A nanobody against an L-PSP endoribonuclease family protein from Rhizoctonia solani

The starting design was a nanobody of 113 residues, and how it sat on its target was an open question: modelling gave it no position that could be trusted. The target was an L-PSP endoribonuclease family protein from the fungus Rhizoctonia solani, and the sequence used may be one domain of it. Every gain, loss or null effect described here is a computational estimate, as are the structures; nothing was measured. Residues are numbered sequentially along each chain, so the nanobody numbers follow no antibody scheme.

Target sequence: MRISRARLGTLCVPFRCATLLAHSTLMNWWAFQFPCRCFVMNENRIHLKRANLKRPNIFKPPRCLDNIYIHAMSSLQYSADKGQDEVRRQEFHYSQAVIIGDIVKCSGQGGWDQNNNIDPTNDKRQIDLAFDNVDRVLRNVGLRGWEDVYLVRSYHLDLPGTVEYVSEKFKQRIPGHCPLWTCVGVTVLGDPAMRVEIEVEAYRGKQ
Starting nanobody sequence: QVQLQESGGGLVQAGGSLRLSCAASGNIDIDDATGWYRQAPGKEREFVAAIRGVDRLFYADSVKGRFTISRDNAKNTVYLQMNSLKPEDTAVYYCASNQGEYWGQGTQVTVSS

Backbone model:
Amino acid sequence: MRISRARLGTLCVPFRCATLLAHSTLMNWWAFQFPCRCFVMNENRIHLKRANLKRPNIFKPPRCLDNIYIHAMSSLQYSADKGQDEVRRQEFHYSQAVIIGDIVKCSGQGGWDQNNNIDPTNDKRQIDLAFDNVDRVLRNVGLRGWEDVYLVRSYHLDLPGTVEYVSEKFKQRIPGHCPLWTCVGVTVLGDPAMRVEIEVEAYRGKQ
Amino acid sequence: QVQLQESGGGLVQAGGSLRLSCAASGNIDIDDATGWYRQAPGKEREFVAAIRGVDRLFYADSVKGRFTISRDNAKNTVYLQMNSLKPEDTAVYYCASNQGEYWGQGTQVTVSS
């Protein structure tokens, strides 16, 4: 759950709202029988990325919905993203990880070093760094690292030339189990220097 | 097999310029990047600049605006024009190709104050 719910704890004054009900045929409106409190919830796109882009944000402000039964959703905890990853949150408005029950989902990790530089000439080095970045992101949210990963998606500009190296990294980093894996070739990634990106899901429910 | 030979290093005063050359013998896959790395004493080797294909150019932030990479396919040679040199640019400069499989022997660049 995004921390944005905490920032929006008081969104509008209490008032009696018009009845709205999903699929009401009488009013063509959704109607609820409760006192209305309007909460402004920002919708954030998990995959929104603005590297190199001057595209407008297609965000529309939320509206107050009278008499709509709104189930309180569990707040999701997103990673704080301090240090090396702070720039991605600040400049591109996305998080490196989110905790959903016992599942941790991570944004794709590229081959950037500790200074966020990407070596465009060496796919194996980018893969090594992407694996290290996955560990770092998972440890930042309290997991052990790769040994907690159960699902991997990898994206390659040169899939035939790099897929075996990724498999060897699994053997080295996850000797205790074999995660699910999908790998695909792509024509472009979010930074022109990127040649590989690794997206994981991890399980934190036991030790 | 590919062999890479760097040339053009030397001693230069701060603010000066040098042009490095990386001549290749053998077939280079132009879809792989060819590029320059540098290593100062006691530091890790770092990426400087690279070219992929005919016109995709990459630069480290520390050299953007001062260094220019280019390629002459007829001579099978990649160039690094280094302008506005700083003492921090002092290092051994290496050329690399084919995913880091082939490396030159290095050429020393020394920038004096």

The first mutant carried D32E/E101K, one mutation in CDR1 and one in CDR3. Its affinity, set against the starting design, was predicted to come out behind. D32E kept a negative charge and lengthened the side chain, while E101K reversed a charge. Neither design had a dependable pose, so no contact explains the result. The starting design remained the current lead.

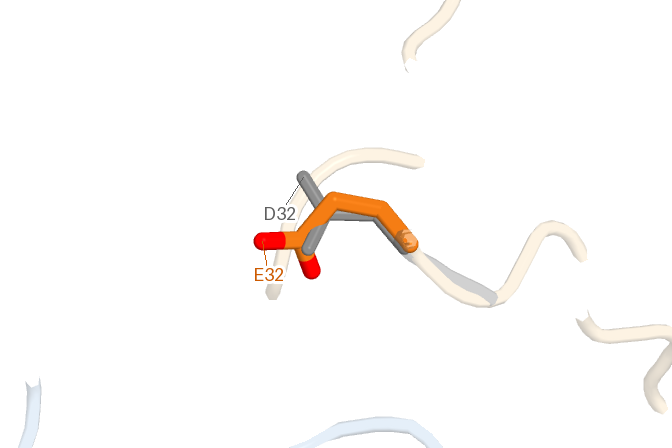
Close-up of D32E, old side chain gray and new one orange, with the old binder laid onto the new pose; target residues would be blue, but none is close enough to be drawn. Each close-up shows one of several predicted models, with close polar atoms joined by dashes; the discussion ignores those that don't recur across predictions.

The next mutant carried R56E alone, a charge reversal in CDR2. With R56E present, the binder's hold on the target was expected to stay about the same. Glu56 made no lasting contact with the target in the model, which fits a neutral result, though the old position of Arg56 was too uncertain for comparison. The mutation was not carried forward.

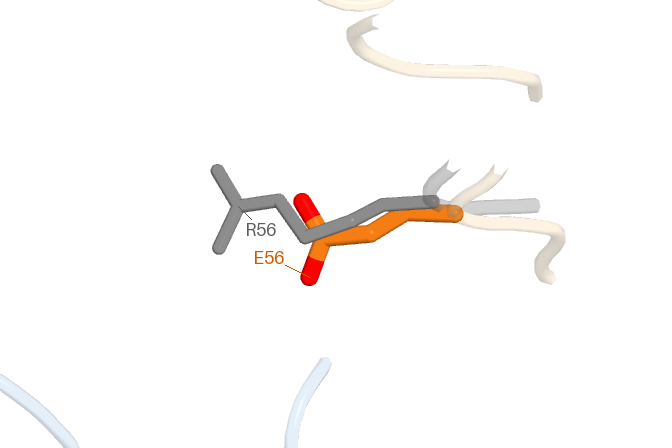
Close-up of R56E, with no target residue close enough to be drawn.

A33G, in CDR1, removed a single methyl group from the starting design. Against the target, the mutation was predicted to be unfavorable. The pose was unreliable before and after, so the contacts cannot say why. Glycine does loosen the backbone, but whether that mattered here is unknown. Ala33 stayed in the current lead.

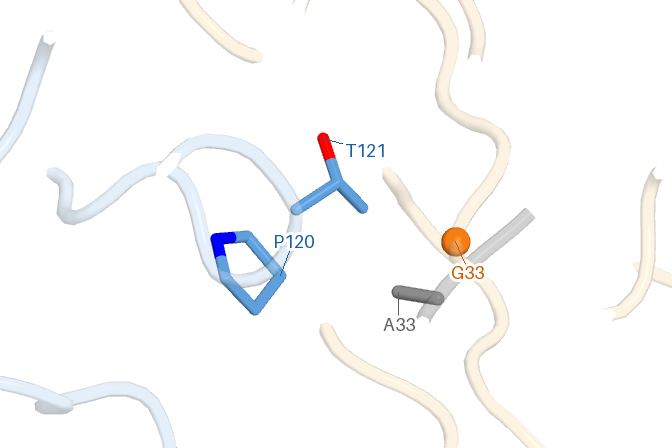
Close-up of A33G, with target residues Pro120 and Thr121.

A33I/Q99D then placed a larger, branched side chain in CDR1 and a negative charge in CDR3. Following A33I/Q99D, the binder was predicted to bind the target more weakly. Again neither design settled into a trustworthy pose, and the two mutations cannot be separated. The starting design was kept.

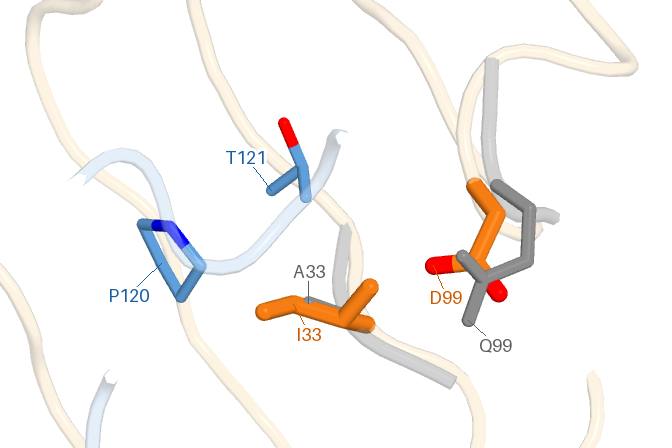
Close-up of A33I and Q99D, with the old binder laid onto the new pose and target residues Pro120 and Thr121.

The next mutant combined A33G/R56E, both already seen singly. Its predicted affinity, set against the current lead, came out far ahead. The model now had contacts worth reading. Phe58 of the binder packed against Pro120, Pro192 and Ala193 in the target's loops, and the side chain of Arg52 hydrogen-bonded to the backbone of Pro120. Gly33 only grazed Thr121, and Glu56 touched nothing steadily. Those slight contacts do not explain so large a gain, and neither mutation had produced it alone, so the credit belongs to the pair. This mutant became the current lead.

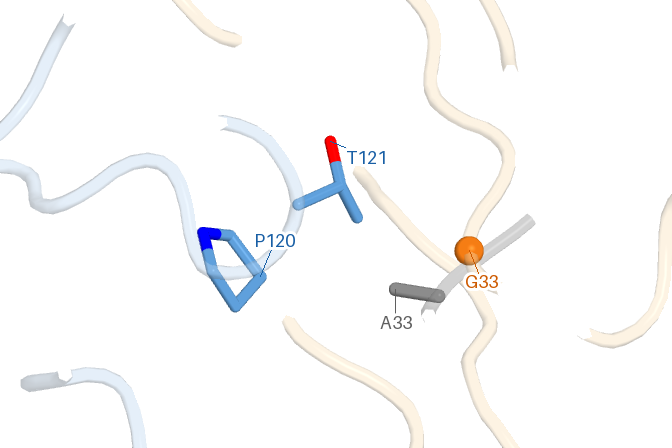
Close-up of A33G, with target residues Pro120 and Thr121.

R52K/G100K put lysines into CDR2 and CDR3. With both present, the binder's hold on the target was expected to loosen greatly. In the lead, Arg52 held the backbone of Pro120 despite lying near the like-charged Arg195 of the target, and Gly100 lightly touched Thr121 and Asn122. Neither contact could be placed with confidence afterwards. Lysine keeps arginine's charge but has fewer groups for hydrogen bonding, which may have mattered at position 52; the share due to G100K is unknown. The lead was unchanged.

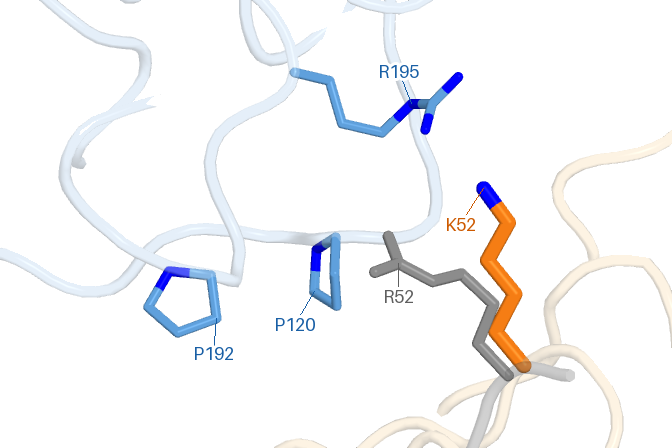
Close-up of R52K, with target residues Pro120, Pro192 and Arg195.

G33A/N98G restored the alanine in CDR1 and placed a glycine in CDR3. Against the target, the pair was predicted to be strongly unfavorable. Yet Ala33 packed more fully against Thr121 than Gly33 had, and residue 98 made no steady contact either way. The contacts therefore do not explain the loss: more touching at one position did not mean a better predicted binder. Gly33 and Asn98 were retained.

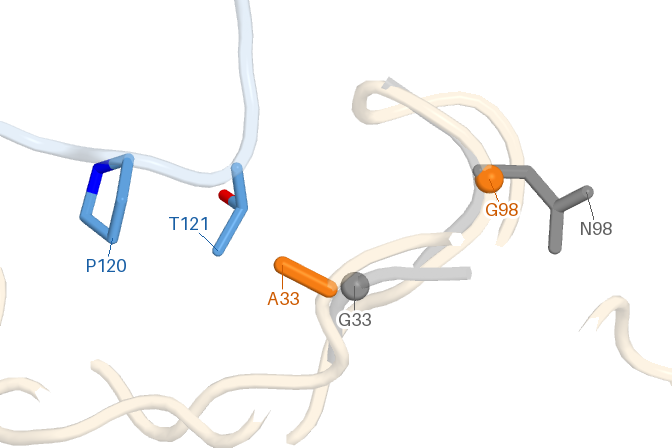
Close-up of G33A and N98G, with target residues Pro120 and Thr121.

G33N/F58K introduced a polar side chain in CDR1 and a charged one in CDR2. Following G33N/F58K, the binder was predicted to bind the target far more weakly. Phe58 had been packing against Pro120, Pro192 and Ala193, and the modelled pose was no longer reliable without it. A likely reason is that a charged lysine suits this largely nonpolar patch poorly, although G33N may have contributed. The current lead stood.

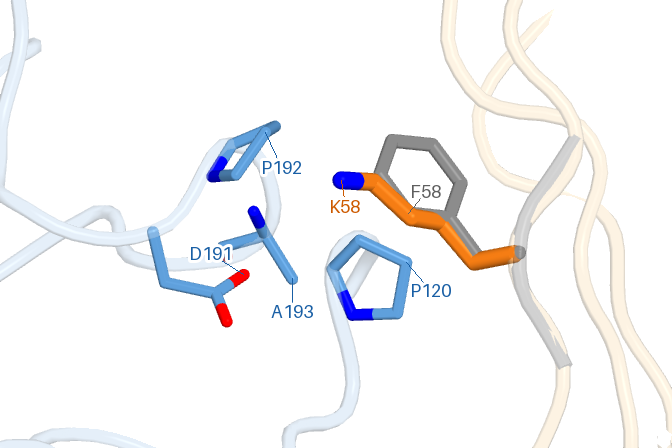
Close-up of F58K, with the variant laid onto the earlier design's pose and target residues Pro120, Asp191, Pro192 and Ala193.

R52H/F58G changed two CDR2 residues that both met the target. The mutant's affinity, set against the current lead, was predicted to come out far behind. The hydrogen bond from Arg52 to the backbone of Pro120 and the packing of Phe58 on Pro120, Pro192 and Ala193 could no longer be relied on. Glycine has no side chain with which to replace the phenyl ring, probably part of the loss, but R52H changed a contact too. Neither mutation was kept.

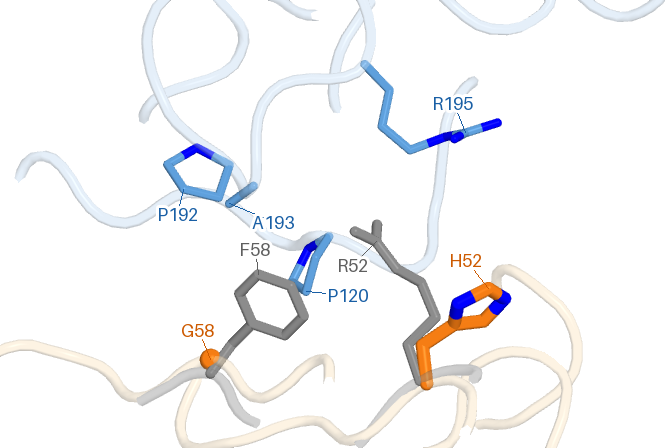
Close-up of R52H and F58G, with the variant laid onto the earlier design's pose and target residues Pro120, Pro192, Ala193 and Arg195.

D32E/L57T lengthened an acidic side chain in CDR1 and replaced a greasy one in CDR2 with a smaller, polar one. With both present, the binder's hold on the target was expected to tighten. None of the residues involved, old or new, touched the target steadily, so the contacts leave the gain unexplained, and the two mutations cannot be told apart. D32E had appeared earlier beside E101K in a mutant predicted to be weaker, so its partner or its background mattered. This mutant became the current lead.

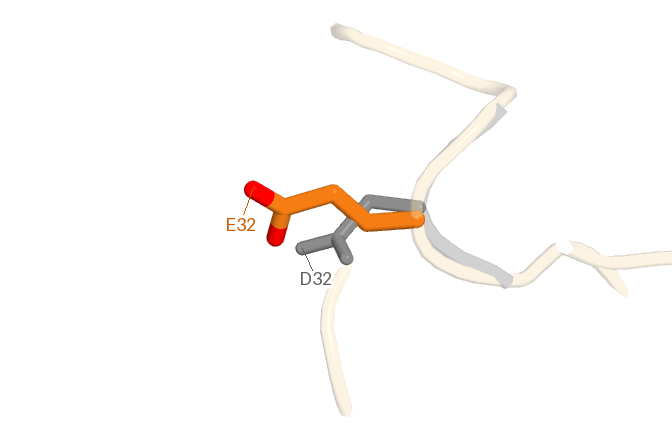
Close-up of D32E, with no target residue close enough to be drawn.

T34I/F58Y made CDR1 more nonpolar and added a hydroxyl group to the CDR2 ring. Against the target, the pair was predicted to be strongly unfavorable. Tyr58 still packed against Pro120 and Ala193 but no longer against Pro192, and Arg52 lost its hydrogen bond to the backbone of Pro192. Position 34 gave up a faint touch on Thr121. A new backbone-to-backbone hydrogen bond between Gln99 and Thr121 did not make up for this. The added hydroxyl may sit poorly on a nonpolar patch, but T34I could share the blame. The lead kept Thr34 and Phe58.

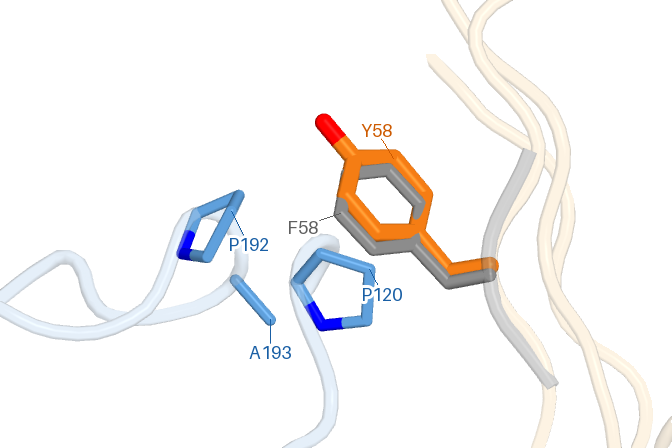
Close-up of F58Y, with target residues Pro120, Pro192 and Ala193.

G35S, alone in CDR1, added a small hydroxyl-bearing side chain. Following G35S, the binder was predicted to bind the target more strongly. Ser35 lightly touched Asp119 and Thr121, where Gly35 had made no steady contact. Nearby, Tyr37 exchanged a hydrogen bond to Thr121 for one to Arg125, against which it also packed, and Arg52 now packed against Pro120. A small polar group seems compatible with these polar neighbors, and here the gain belongs to a single mutation. This mutant became the current lead.

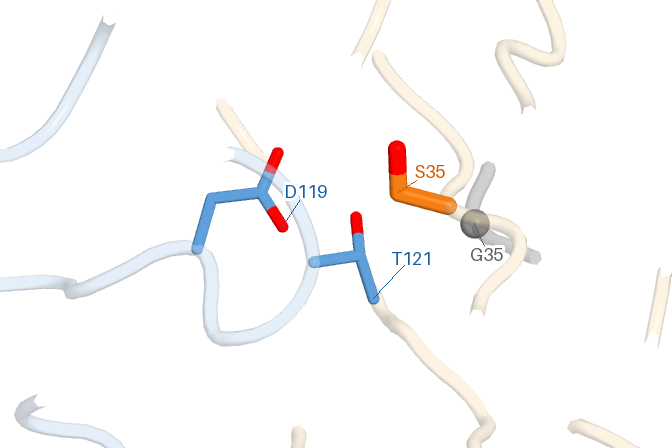
Close-up of G35S, with target residues Asp119 and Thr121.

S35L/F58P placed a bulky nonpolar side chain in CDR1 and a proline in CDR2. The mutant's affinity, set against the current lead, was predicted to come out far behind. The light contacts of Ser35 with Asp119 and Thr121, and the packing of Phe58 on Pro120, Pro192 and Ala193, gave way to a pose too uncertain to read. Proline lacks the broad aromatic face of phenylalanine, a plausible cause, but S35L cannot be excluded. The lead was retained.

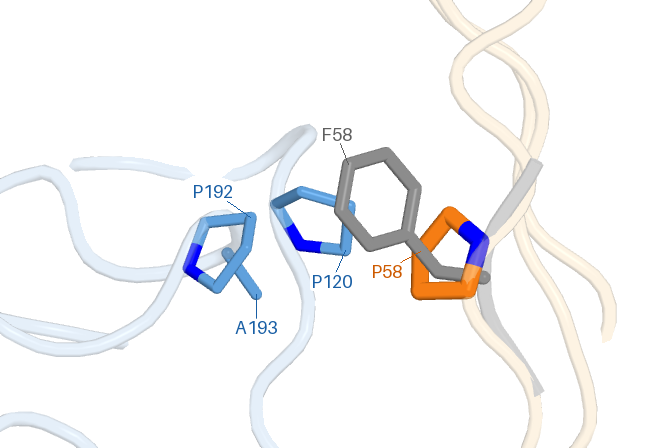
Close-up of F58P, with the variant laid onto the earlier design's pose and target residues Pro120, Pro192 and Ala193.

Q99N/G100Q altered neighboring residues in CDR3. With both present, the binder's hold on the target was expected to loosen. Gln99 had packed against Asn122 and Asp123, its side chain hydrogen-bonding to the backbone of Asp123; Asn99 instead shared a backbone-to-backbone hydrogen bond with Thr121. Gln100 gained hydrogen bonds to Asp119 and Asn122, yet the balance was still predicted to be negative. Asparagine is one carbon shorter than glutamine, perhaps too short to keep the Asp123 contact. Neither mutation was carried forward.

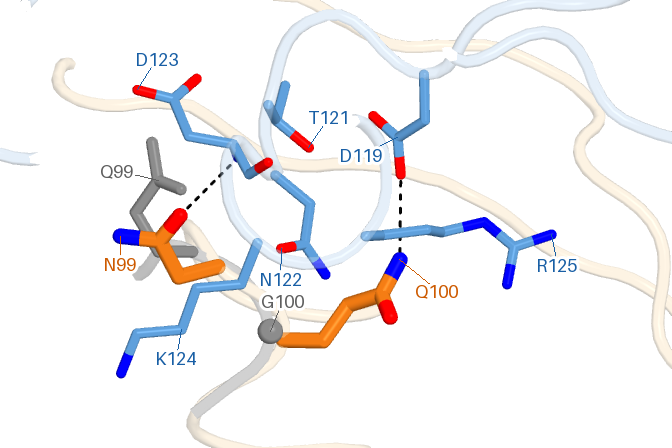
Close-up of Q99N and G100Q, with target residues Asp119, Thr121, Asn122, Asp123, Lys124 and Arg125.

G33A/N98G now returned on the newer background. Against the target, the pair was predicted to have almost no effect. Ala33 again packed against Thr121, residue 98 again made no steady contact, and Ser35 gained a hydrogen bond to Thr121. The same pair had been strongly unfavorable before D32E, L57T and G35S were present, so its predicted effect depends on the background. The contacts do not show which difference mattered. The lead kept Gly33 and Asn98.

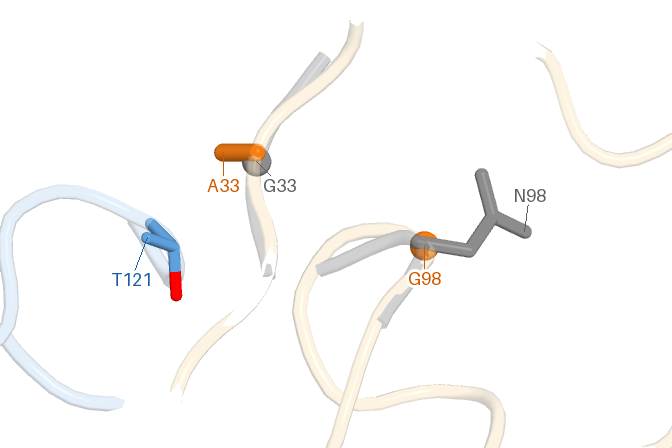
Close-up of G33A and N98G, with target residue Thr121.

S35Y, a single mutation, exchanged the small CDR1 serine for a large aromatic residue. Following S35Y, the binder was predicted to bind the target far more weakly. The light touch of Ser35 on Asp119 and Thr121 was replaced by no dependable pose at all. Tyrosine also carries a hydroxyl, so size is the likelier problem. Ser35 stayed.

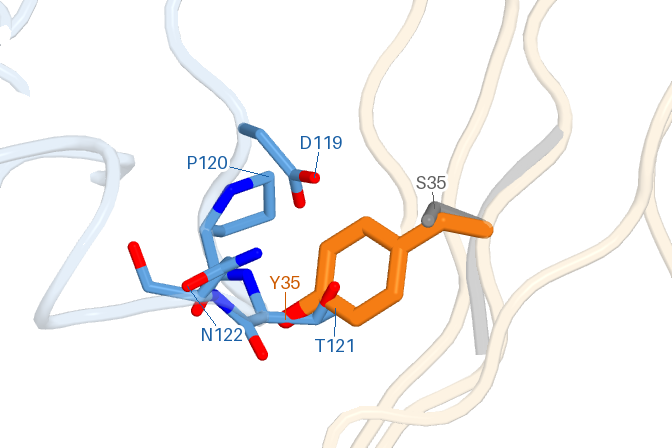
Close-up of S35Y, with the variant laid onto the earlier design's pose and target residues Asp119, Pro120, Thr121 and Asn122.

F58D/Y59K replaced two adjacent aromatic residues in CDR2 with charged ones. The mutant's affinity, set against the current lead, was predicted to come out behind. Asp58 packed only against Pro120, losing Pro192 and Ala193, and Lys59 lost a faint contact with Asn117. Phe47 stopped packing on Pro120, and Arg52 lost its hydrogen bond to that residue's backbone. Tyr37 exchanged Arg125 for Asn122 as a hydrogen-bonding partner, while the backbones of Glu44 and Arg45 gained hydrogen bonds to Gln114 and Arg125. A small, charged aspartate probably cannot replace phenylalanine's nonpolar packing, though Y59K may have added to the loss.

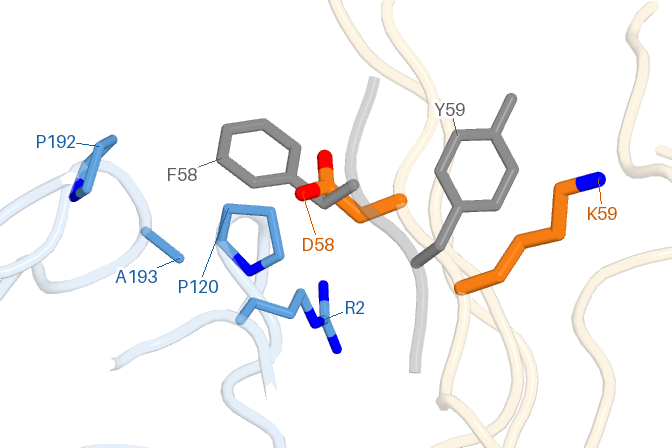
Close-up of F58D and Y59K, with target residues Arg2, Pro120, Pro192 and Ala193.

The best design overall was therefore the G35S mutant, which carried D32E, A33G, G35S, R56E and L57T. It was predicted to bind far more strongly than the starting design, in a pose the modelling supported with confidence.

Final nanobody sequence: QVQLQESGGGLVQAGGSLRLSCAASGNIDIDEGTSWYRQAPGKEREFVAAIRGVDETFYADSVKGRFTISRDNAKNTVYLQMNSLKPEDTAVYYCASNQGEYWGQGTQVTVSS

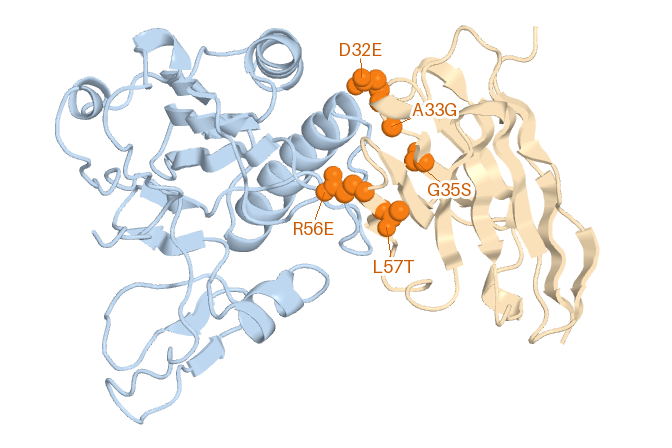
The whole final complex, with the target in pale blue, the binder in pale orange, and the side chains that differ from the start as orange spheres.

What this target wants, as far as the predictions go, is a nonpolar aromatic side chain at binder position 58, set against Pro120, Pro192 and Ala193. Lysine, glycine, tyrosine, proline and aspartate there all appeared in mutants predicted to be weaker, though always with a second mutation. The predictions also favor arginine at 52, which reaches the backbones of Pro120 and Pro192 despite nearby Arg195; lysine and histidine fared badly, again in pairs. Position 35 wants something small and polar: serine improved on glycine, tyrosine alone was strongly unfavorable, and leucine failed in company.

In CDR3, glutamine at 99 and glycine at 100 are the safer choices, since added contacts at 100 did not rescue the paired mutant. Glycine at 33 served the final design, but its value depended on the background. Tyr37, beside Asp119 and Arg125, and Phe47, on Asp119 and Pro120, also support the modelled interface, as does Glu46 through a hydrogen bond to Asn115; none of the three was varied. The predictions advise against charge or lost aromatic surface at 58, bulk at 35, and judging a mutation by its contact gains alone.